# Substitutions in a minibinder against an Algihabitans NUDIX protein

The target, a NUDIX domain-containing protein from Algihabitans: MITFGVIEPGRFYTPRRGAYALILTENDDLLVIDQRGEIILPGGGLDPGESEEEALRREMIEETGHALALGAKIGEAREFAYEVDYDSHFEKLCVFFRATLGARVAEPIEDDHTMVWMPRSEAAERLSKGSQRWAAARAS

The starting design, a helical minibinder of 81 residues: EEEEERELVREILEFLEEGDEEFIEAYREIRREFKRLRKELKKRFGDEEFRKAVKVLKRYMMEKMRELLEIFKRRREERRR

The two are predicted to dock like this:
Amino acid sequence: MITFGVIEPGRFYTPRRGAYALILTENDDLLVIDQRGEIILPGGGLDPGESEEEALRREMIEETGHALALGAKIGEAREFAYEVDYDSHFEKLCVFFRATLGARVAEPIEDDHTMVWMPRSEAAERLSKGSQRWAAARAS
Amino acid sequence: EEEEERELVREILEFLEEGDEEFIEAYREIRREFKRLRKELKKRFGDEEFRKAVKVLKRYMMEKMRELLEIFKRRREERRR
């Protein structure tokens, strides 16, 4: 499994599973989230009892207010990262899926998340997480 | 226990997808409380104790989600009458 991030010796990393969506238009534009200047893929960690699909559907509503149609799995990666919202370091097992943006069903719950469409090639350079840049490059 | 968690997840997702503003606001407050409490546990405990405390916190948050769901399920039944 490909691994991203720099492991700090002696630091405790909390294990976490996460699921992320690669949502593309016909013009190869990718949906990303701008969270306070950080560019990330829609998605996040699984809650207890969730499947990867259920977590993605929940995260999409929280982050964008949109439903989601899940497509093929693109791949998996491990990433060691610090998450500001949790003030914690995680060992993330990240699963990446192609997906289609569904209808808007609600106002987004997360008020600091802005949907941004950008060329996939640009996203592959600008996504803040190495695993997500890798996934974006593979999402053709 | 595992089946109960899966049913809770499914029902919460249904209410989120319906877009009920009151449910979503209450859901949001529970999520914010979890994050705040988790940060406090991180400050207070070393790694091993923190992991144990987070497990307890997750059970607490699941109980709060069940309580929220029961309230809104009851309201849905009342509106059907």
């Amino acid at each position: 499994m490909i691994t991203f991030g720099v492991i700090e010796p002696g630091r405790f990393y909390t294990p976490r599973r996460g699921a992320y969506a690669l949502i593309l238009t016909e013009n190869d534009d990718l949906l990303v989230i701008d969270q306070r200047g950080e560019i990330i893929l829609p998605g996040g960690g699984l809650d207890p009892g969730e499947s990867e699909e259920e977590a993605l559907r929940r995260e999409m509503i929280e982050e964008t207010g949109h439903a989601l149609a899940l497509g093929a799995k693109i791949g998996e990666a491990r990433e060691f990262a610090y998450e500001v919202d949790y003030d914690s370091h995680f060992e993330k097992l990240c699963v990446f899926f192609r997906a289609t943006l569904g209808a808007r069903v609600a106002e987004p719950i997360e008020d600091d998340h802005t949907m941004v469409w950008m060329p996939r090639s640009e996203a592959a350079e600008r996504l803040s997480k190495g695993s997500q840049r890798w996934a974006a490059a593979r999402a053709s | 226990e595992e089946e109960e968690e899966r049913e809770l997840v499914r029902e919460i997702l249904e209410f989120l997808e319906e877009g009920d503003e009151e449910f979503i606001e209450a859901y949001r407050e529970i999520r914010r409380e979890f994050k705040r409490l988790r940060k406090e546990l991180k400050k207070r405990f070393g790694d091993e104790e923190f992991r144990k405390a987070v497990k307890v916190l997750k059970r607490y948050m699941m109980e709060k989600m069940r309580e929220l769901l029961e309230i809104f399920k009851r309201r849905r039944e009342e509106r059907r009458r």

The site was largely acidic. It included a target helix bearing E54, R57, R58, I61 and E62, the loops L46–E50 and V105–D111, and a patch of F12, T14 and D85–S88. Binder helix 1 lay against the target helix and the first loop, helix 2 reached from target I109 to Y86, and helix 3 met target F12.

Every structure and binding outcome here came from computation, with nothing measured. Each variant was built from, and compared with, the best design so far, called the baseline.

## R38→K/D47→S

The pair R38→K/D47→S was predicted to bind far worse. In helix 2, binder R38 had rested against target Y86 and hydrogen-bonded to its backbone and to target S88; lysine made only a hydrogen bond to Y86. In helix 3, binder D47 had touched target F12, whereas serine bonded to the backbone of target D87. The binder also shifted, and neither substitution could be blamed alone.

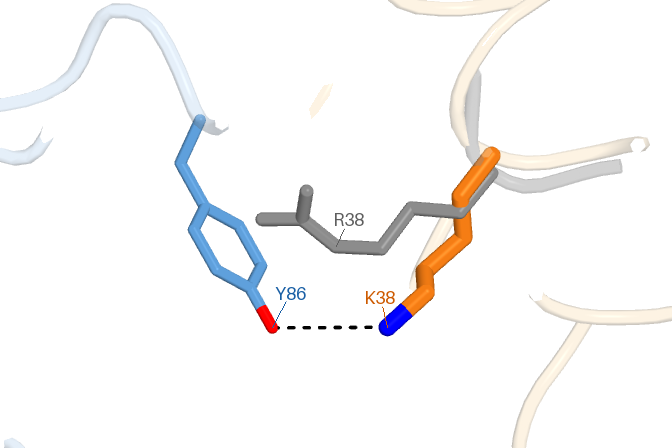
R38→K near target Y86, with the old binder laid onto the new pose (old side chain gray, new orange, target residues blue). Each close-up shows one of several predicted models, with close polar atoms joined by dashes; the discussion ignores those that don't recur across predictions.

## L13→Q/K35→Y

Predicted affinity fell sharply with L13→Q/K35→Y. Binder L13, in helix 1, had nestled against target E54, R57 and R58, while binder K35, in helix 2, only grazed target D85, Y86 and E110. The variant could not be placed reliably. Charged side chains have nonpolar stems that may suit leucine better than glutamine, though the tyrosine could also have been responsible.

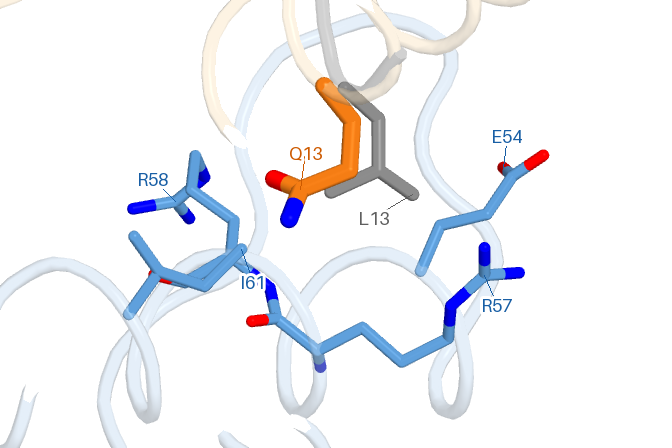
L13→Q laid onto the earlier pose, with target E54, R57, R58 and I61.

## E17→V

E17→V was expected to reduce affinity. This helix 1 glutamate had formed a salt bridge with target R57 and leaned on target I61. Valine, short and uncharged, held no consistent contact, and the binder adopted a different pose, suggesting that the salt bridge helped position it.

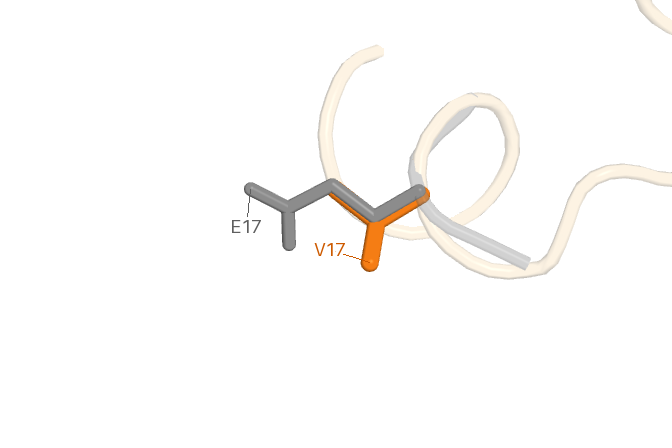
E17→V, with the old binder laid onto the new pose and no target residue near enough to draw.

## K35→A/R38→K

With K35→A/R38→K, predicted binding was much worse, and no dependable pose emerged. Both positions had faced the target's Y86 region from helix 2, K35 only lightly. Removing a positive charge near target D85 and E110 may have hurt, but that effect could not be separated from the change at binder position 38.

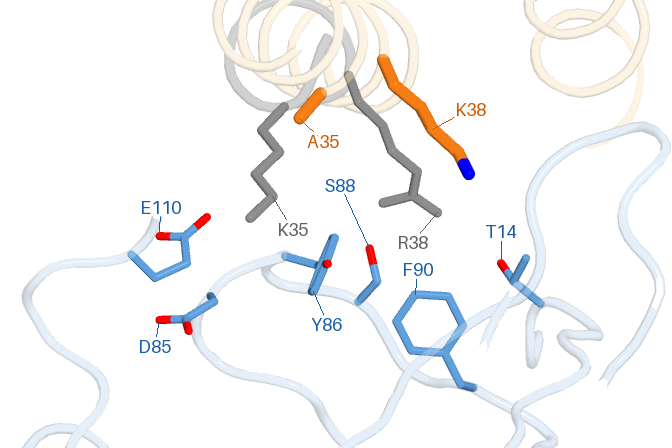
K35→A/R38→K among target T14, D85, Y86, S88, F90 and E110.

## L13→F/R28→E

L13→F/R28→E decreased predicted affinity. The binder sat differently, with its F13 against target P15 instead of the target helix. Binder R28, in helix 2, had lain on target I109 and hydrogen-bonded to its backbone; the glutamate instead met target P48 and the like-charged target D47. Added bulk, reversed charge or both could have displaced the binder.

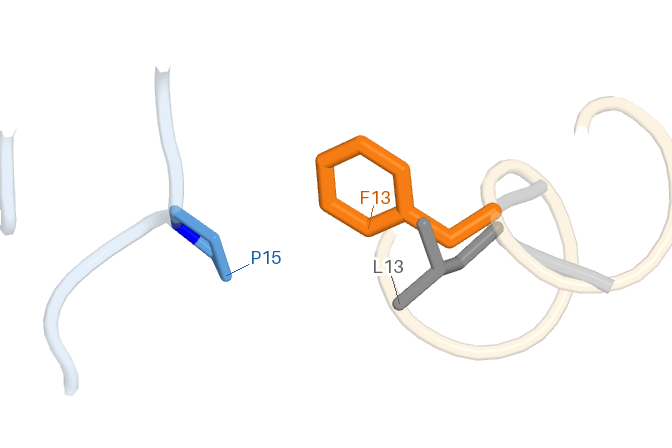
L13→F beside target P15, with the old binder laid onto the new pose.

## R38→L

R38→L left predicted affinity about the same. Leucine could not make arginine's hydrogen bonds to target Y86 and S88, and it only brushed Y86. Those bonds therefore seemed to add little, as can happen when water offers equally good partners.

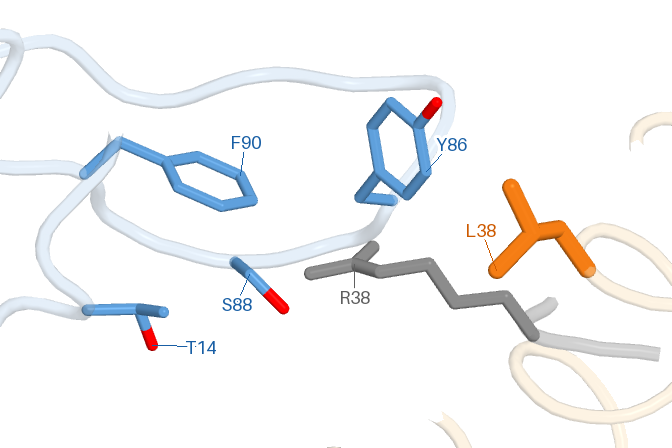
R38→L with target T14, Y86, S88 and F90.

## E18→V/R28→D

A large drop in predicted affinity followed E18→V/R28→D, and the pose became uncertain. Binder E18, in helix 1, had scarcely reached target V105, while binder R28 had held target I109. A short, negative aspartate seemed a poor replacement for arginine beside an acidic loop, although the valine could not be ruled out as a cause.

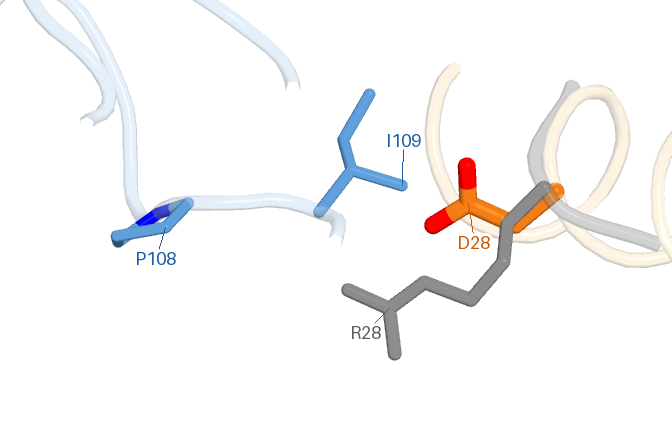
R28→D laid onto the earlier pose, near target P108 and I109.

## R38→N

The R38→N variant was predicted to bind about as well as the baseline. Asparagine stayed against target Y86 without arginine's hydrogen bonds, so a small polar residue apparently served here too.

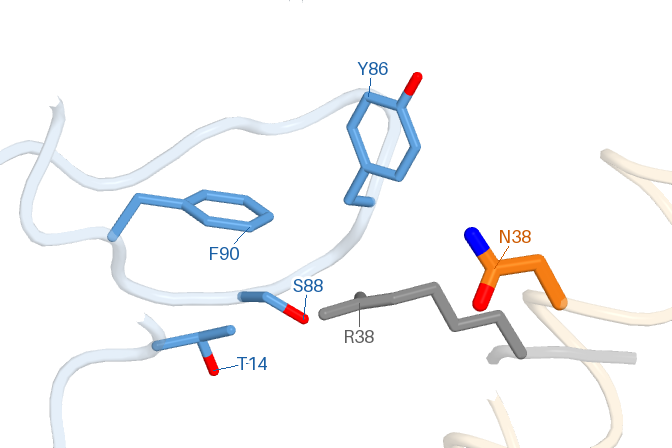
R38→N with target T14, Y86, S88 and F90.

## R38→I

Predicted affinity was essentially unchanged by R38→I. The branched, nonpolar isoleucine kept contact with target Y86, and losing the charge and hydrogen bonds again carried no evident cost.

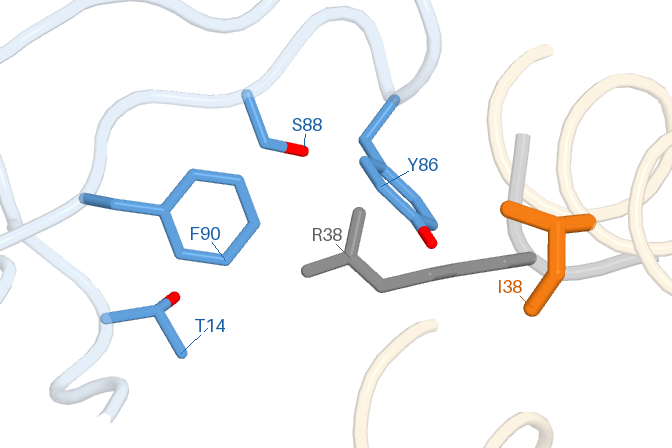
R38→I with target T14, Y86, S88 and F90.

## E17→Q/K58→I

E17→Q/K58→I was expected to reduce affinity greatly, and it gave no trustworthy pose. Glutamine kept roughly the shape of binder E17 but lacked the charge that paired with target R57. Binder K58, in helix 3, had only skimmed target P48. The lost salt bridge was a plausible cause, though not an isolated one.

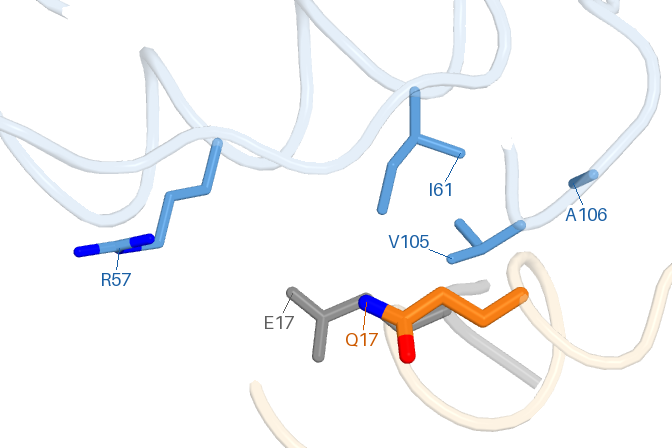
E17→Q with target R57, I61, V105 and A106.

## G19→S/K39→E

G19→S/K39→E was predicted to bind worse, in a different pose. Binder G19, in the loop after helix 1, had lightly touched target V105 and A106; serine found no lasting partner. Binder K39, in helix 2, had lain against target D87, while its replacement ended up near target E110 and D112. Repulsion between acids may have contributed, as may the loss of glycine's flexibility.

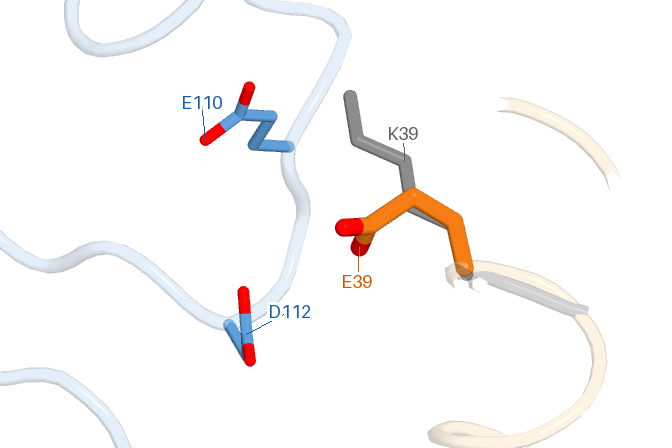
K39→E near target E110 and D112, with the old binder laid onto the new pose.

## R51→K

R51→K made little difference to predicted affinity. Lysine gave up the helix 3 arginine's contact with target F12, and binder I24 lost touch with target I109. Neither contact appeared essential.

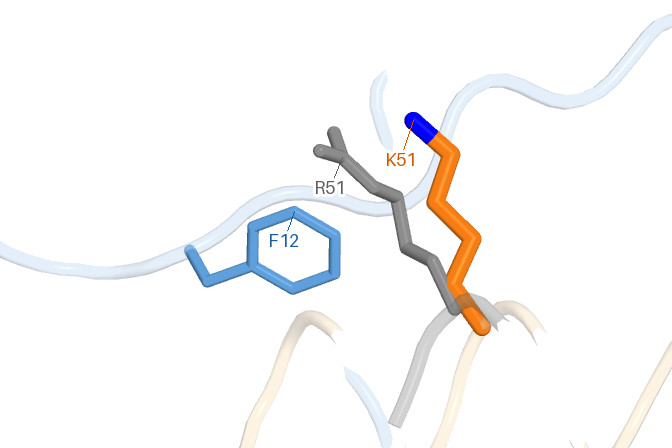
R51→K near target F12.

## R38→V

Predicted binding held about level with R38→V. Valine sat against target Y86, and binder I24 gained a contact with target A106. Like leucine, asparagine and isoleucine, valine was tolerated without advantage, so the baseline kept R38.

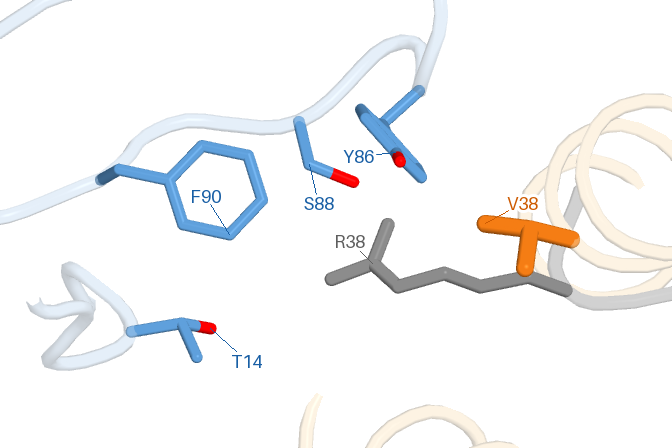
R38→V with target T14, Y86, S88 and F90.

## E17→Y

E17→Y decreased predicted affinity steeply. Tyrosine retained the contact with target I61 and reached target A67, but lost the salt bridge to target R57. Together with the valine result, this suggested that nonpolar contact could not replace the charge pair.

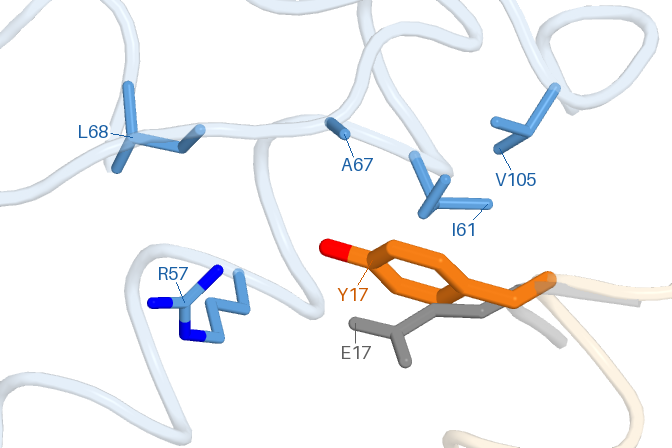
E17→Y with target R57, I61, A67, L68 and V105.

## E5→K

E5→K was expected to enhance affinity and became the baseline. Near the start of helix 1, glutamate had rested on target G49, whereas lysine only grazed target P48 and G49. These contacts did not explain the gain, though removing a negative charge near target D47 and E50 may have helped.

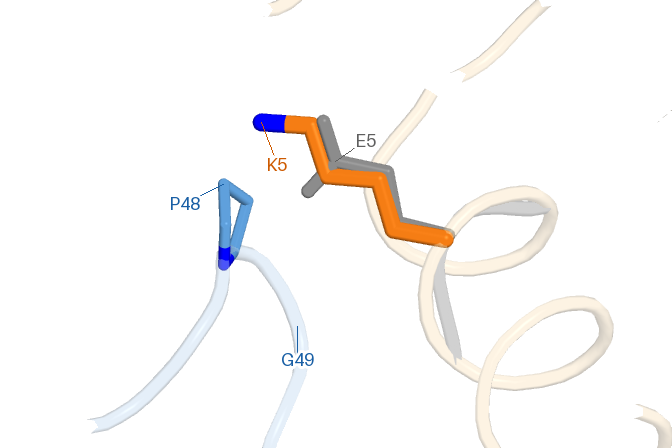
E5→K beside target P48 and G49.

## R31→K

R31→K was predicted to bind far worse than the new baseline. From helix 2, binder R31 had formed salt bridges with target D47 and E62, despite the nearby positive charge of target R58. Lysine held no stable contact, the binder shifted, and contacts with target G49, I61 and S88 were lost. Charge alone was evidently insufficient; arginine's longer reach and broad guanidinium group probably let it span both acids.

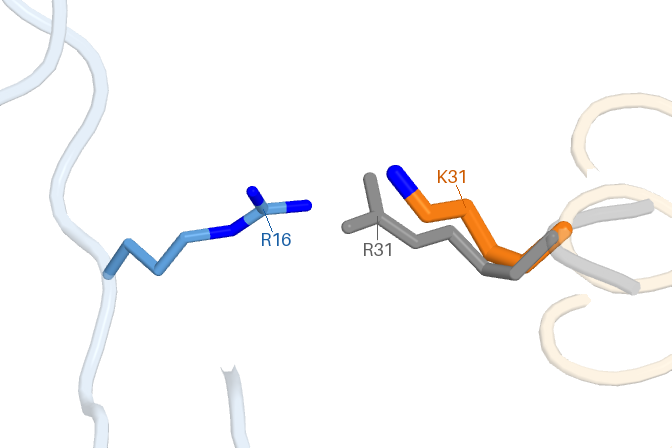
R31→K near target R16, with the old binder laid onto the new pose.

## K5→S

Predicted affinity decreased with K5→S. Serine kept a faint contact with target G49 but no longer reached target P48. Lysine thus seemed to offer more than the absence of an acid, perhaps its charge or its long carbon chain.

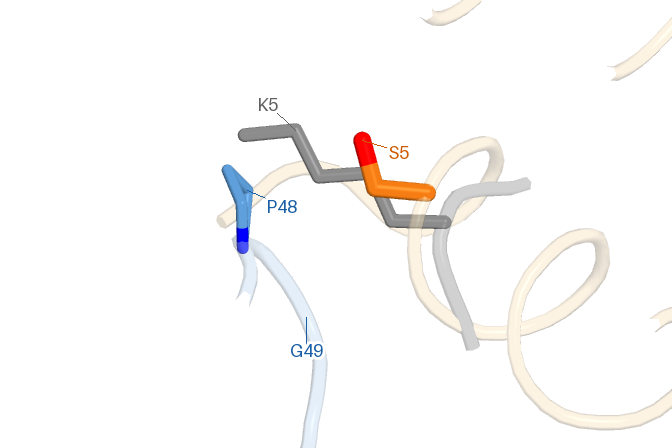
K5→S beside target P48 and G49.

## V9→A/K42→R

V9→A/K42→R increased predicted affinity, and both substitutions joined K5 in the baseline. In helix 1, valine had touched target G49, E50 and E54, while alanine touched only E50. In helix 2, position 42 moved from target S88 to D87. Binder K5 and R6 also settled onto target P48 and G49, respectively. The smaller alanine may have let helix 1 approach the loop, or arginine may have suited the acidic D87; their contributions were not separated.

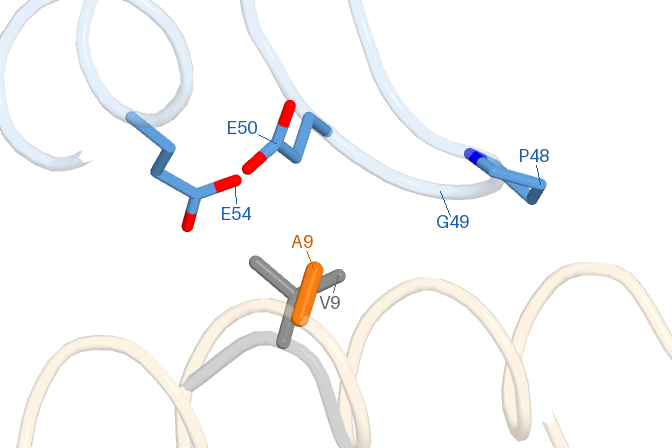
V9→A with target P48, G49, E50 and E54.

## K5→L

K5→L was predicted to bind better and was carried forward. Leucine lay against target P48, as lysine had. Elsewhere, binder R38 exchanged its hydrogen bonds to target Y86 and S88 for a salt bridge and a backbone hydrogen bond with target D85. Binder R42 bonded to the backbone of target D87, and binder I24 left target I109.

Positive charge was therefore unnecessary at position 5. One reading that fitted all four residues tried there was that the proline ring favored a side chain with ample nonpolar surface and no negative charge.

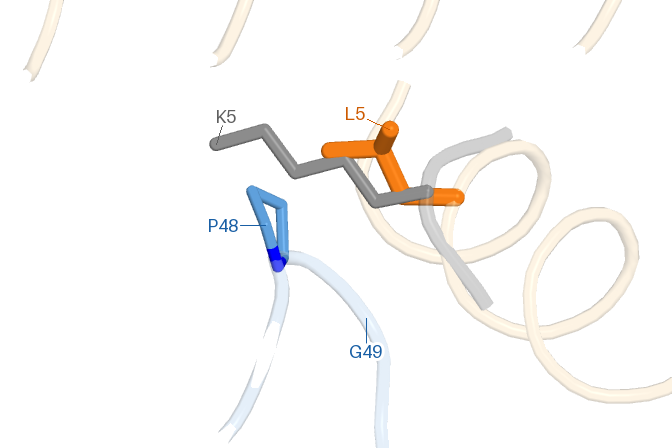
K5→L beside target P48 and G49.

## The final design: E5→L/V9→A/K42→R

The best design overall: EEEELRELAREILEFLEEGDEEFIEAYREIRREFKRLRKELRKRFGDEEFRKAVKVLKRYMMEKMRELLEIFKRRREERRR

It carried E5→L/V9→A/K42→R and was predicted to bind far better than the start, with a confidently modelled interface. Binder E17 and R31 kept their salt bridges, and binder R10 paired with target E54. Along helix 2, K35 paired with target E110, R38 and K39 with target D85, and R42 with target D87. Binder L5, K58 and M62 gathered around target P48.

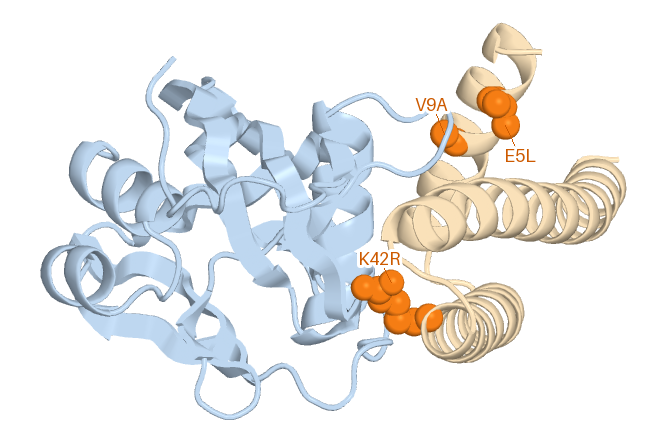
The whole final complex, with the target pale blue, the binder pale orange and the side chains that differ from the start as orange spheres.

## What this target wanted from a binder

The predictions most clearly favored two charged binder residues: glutamate at 17, facing target R57, and arginine at 31, spanning target D47 and E62. At binder position 5, they favored leucine against target P48. Alanine at 9 and arginine at 42 were favored as a pair.

Keeping binder L13 on the target helix, and the positive R28, K35 and K39 along helix 2, also looked preferable, although that evidence came only from double substitutions. Binder position 38 accepted several uncharged residues, and 51 accepted lysine, at least in the starting design.

The predictions argued against valine or tyrosine at 17, even the conservative lysine at 31, and glutamate or serine at 5. More tentatively, they disfavored acids at binder positions 28 and 39, where helix 2 faced an already acidic surface.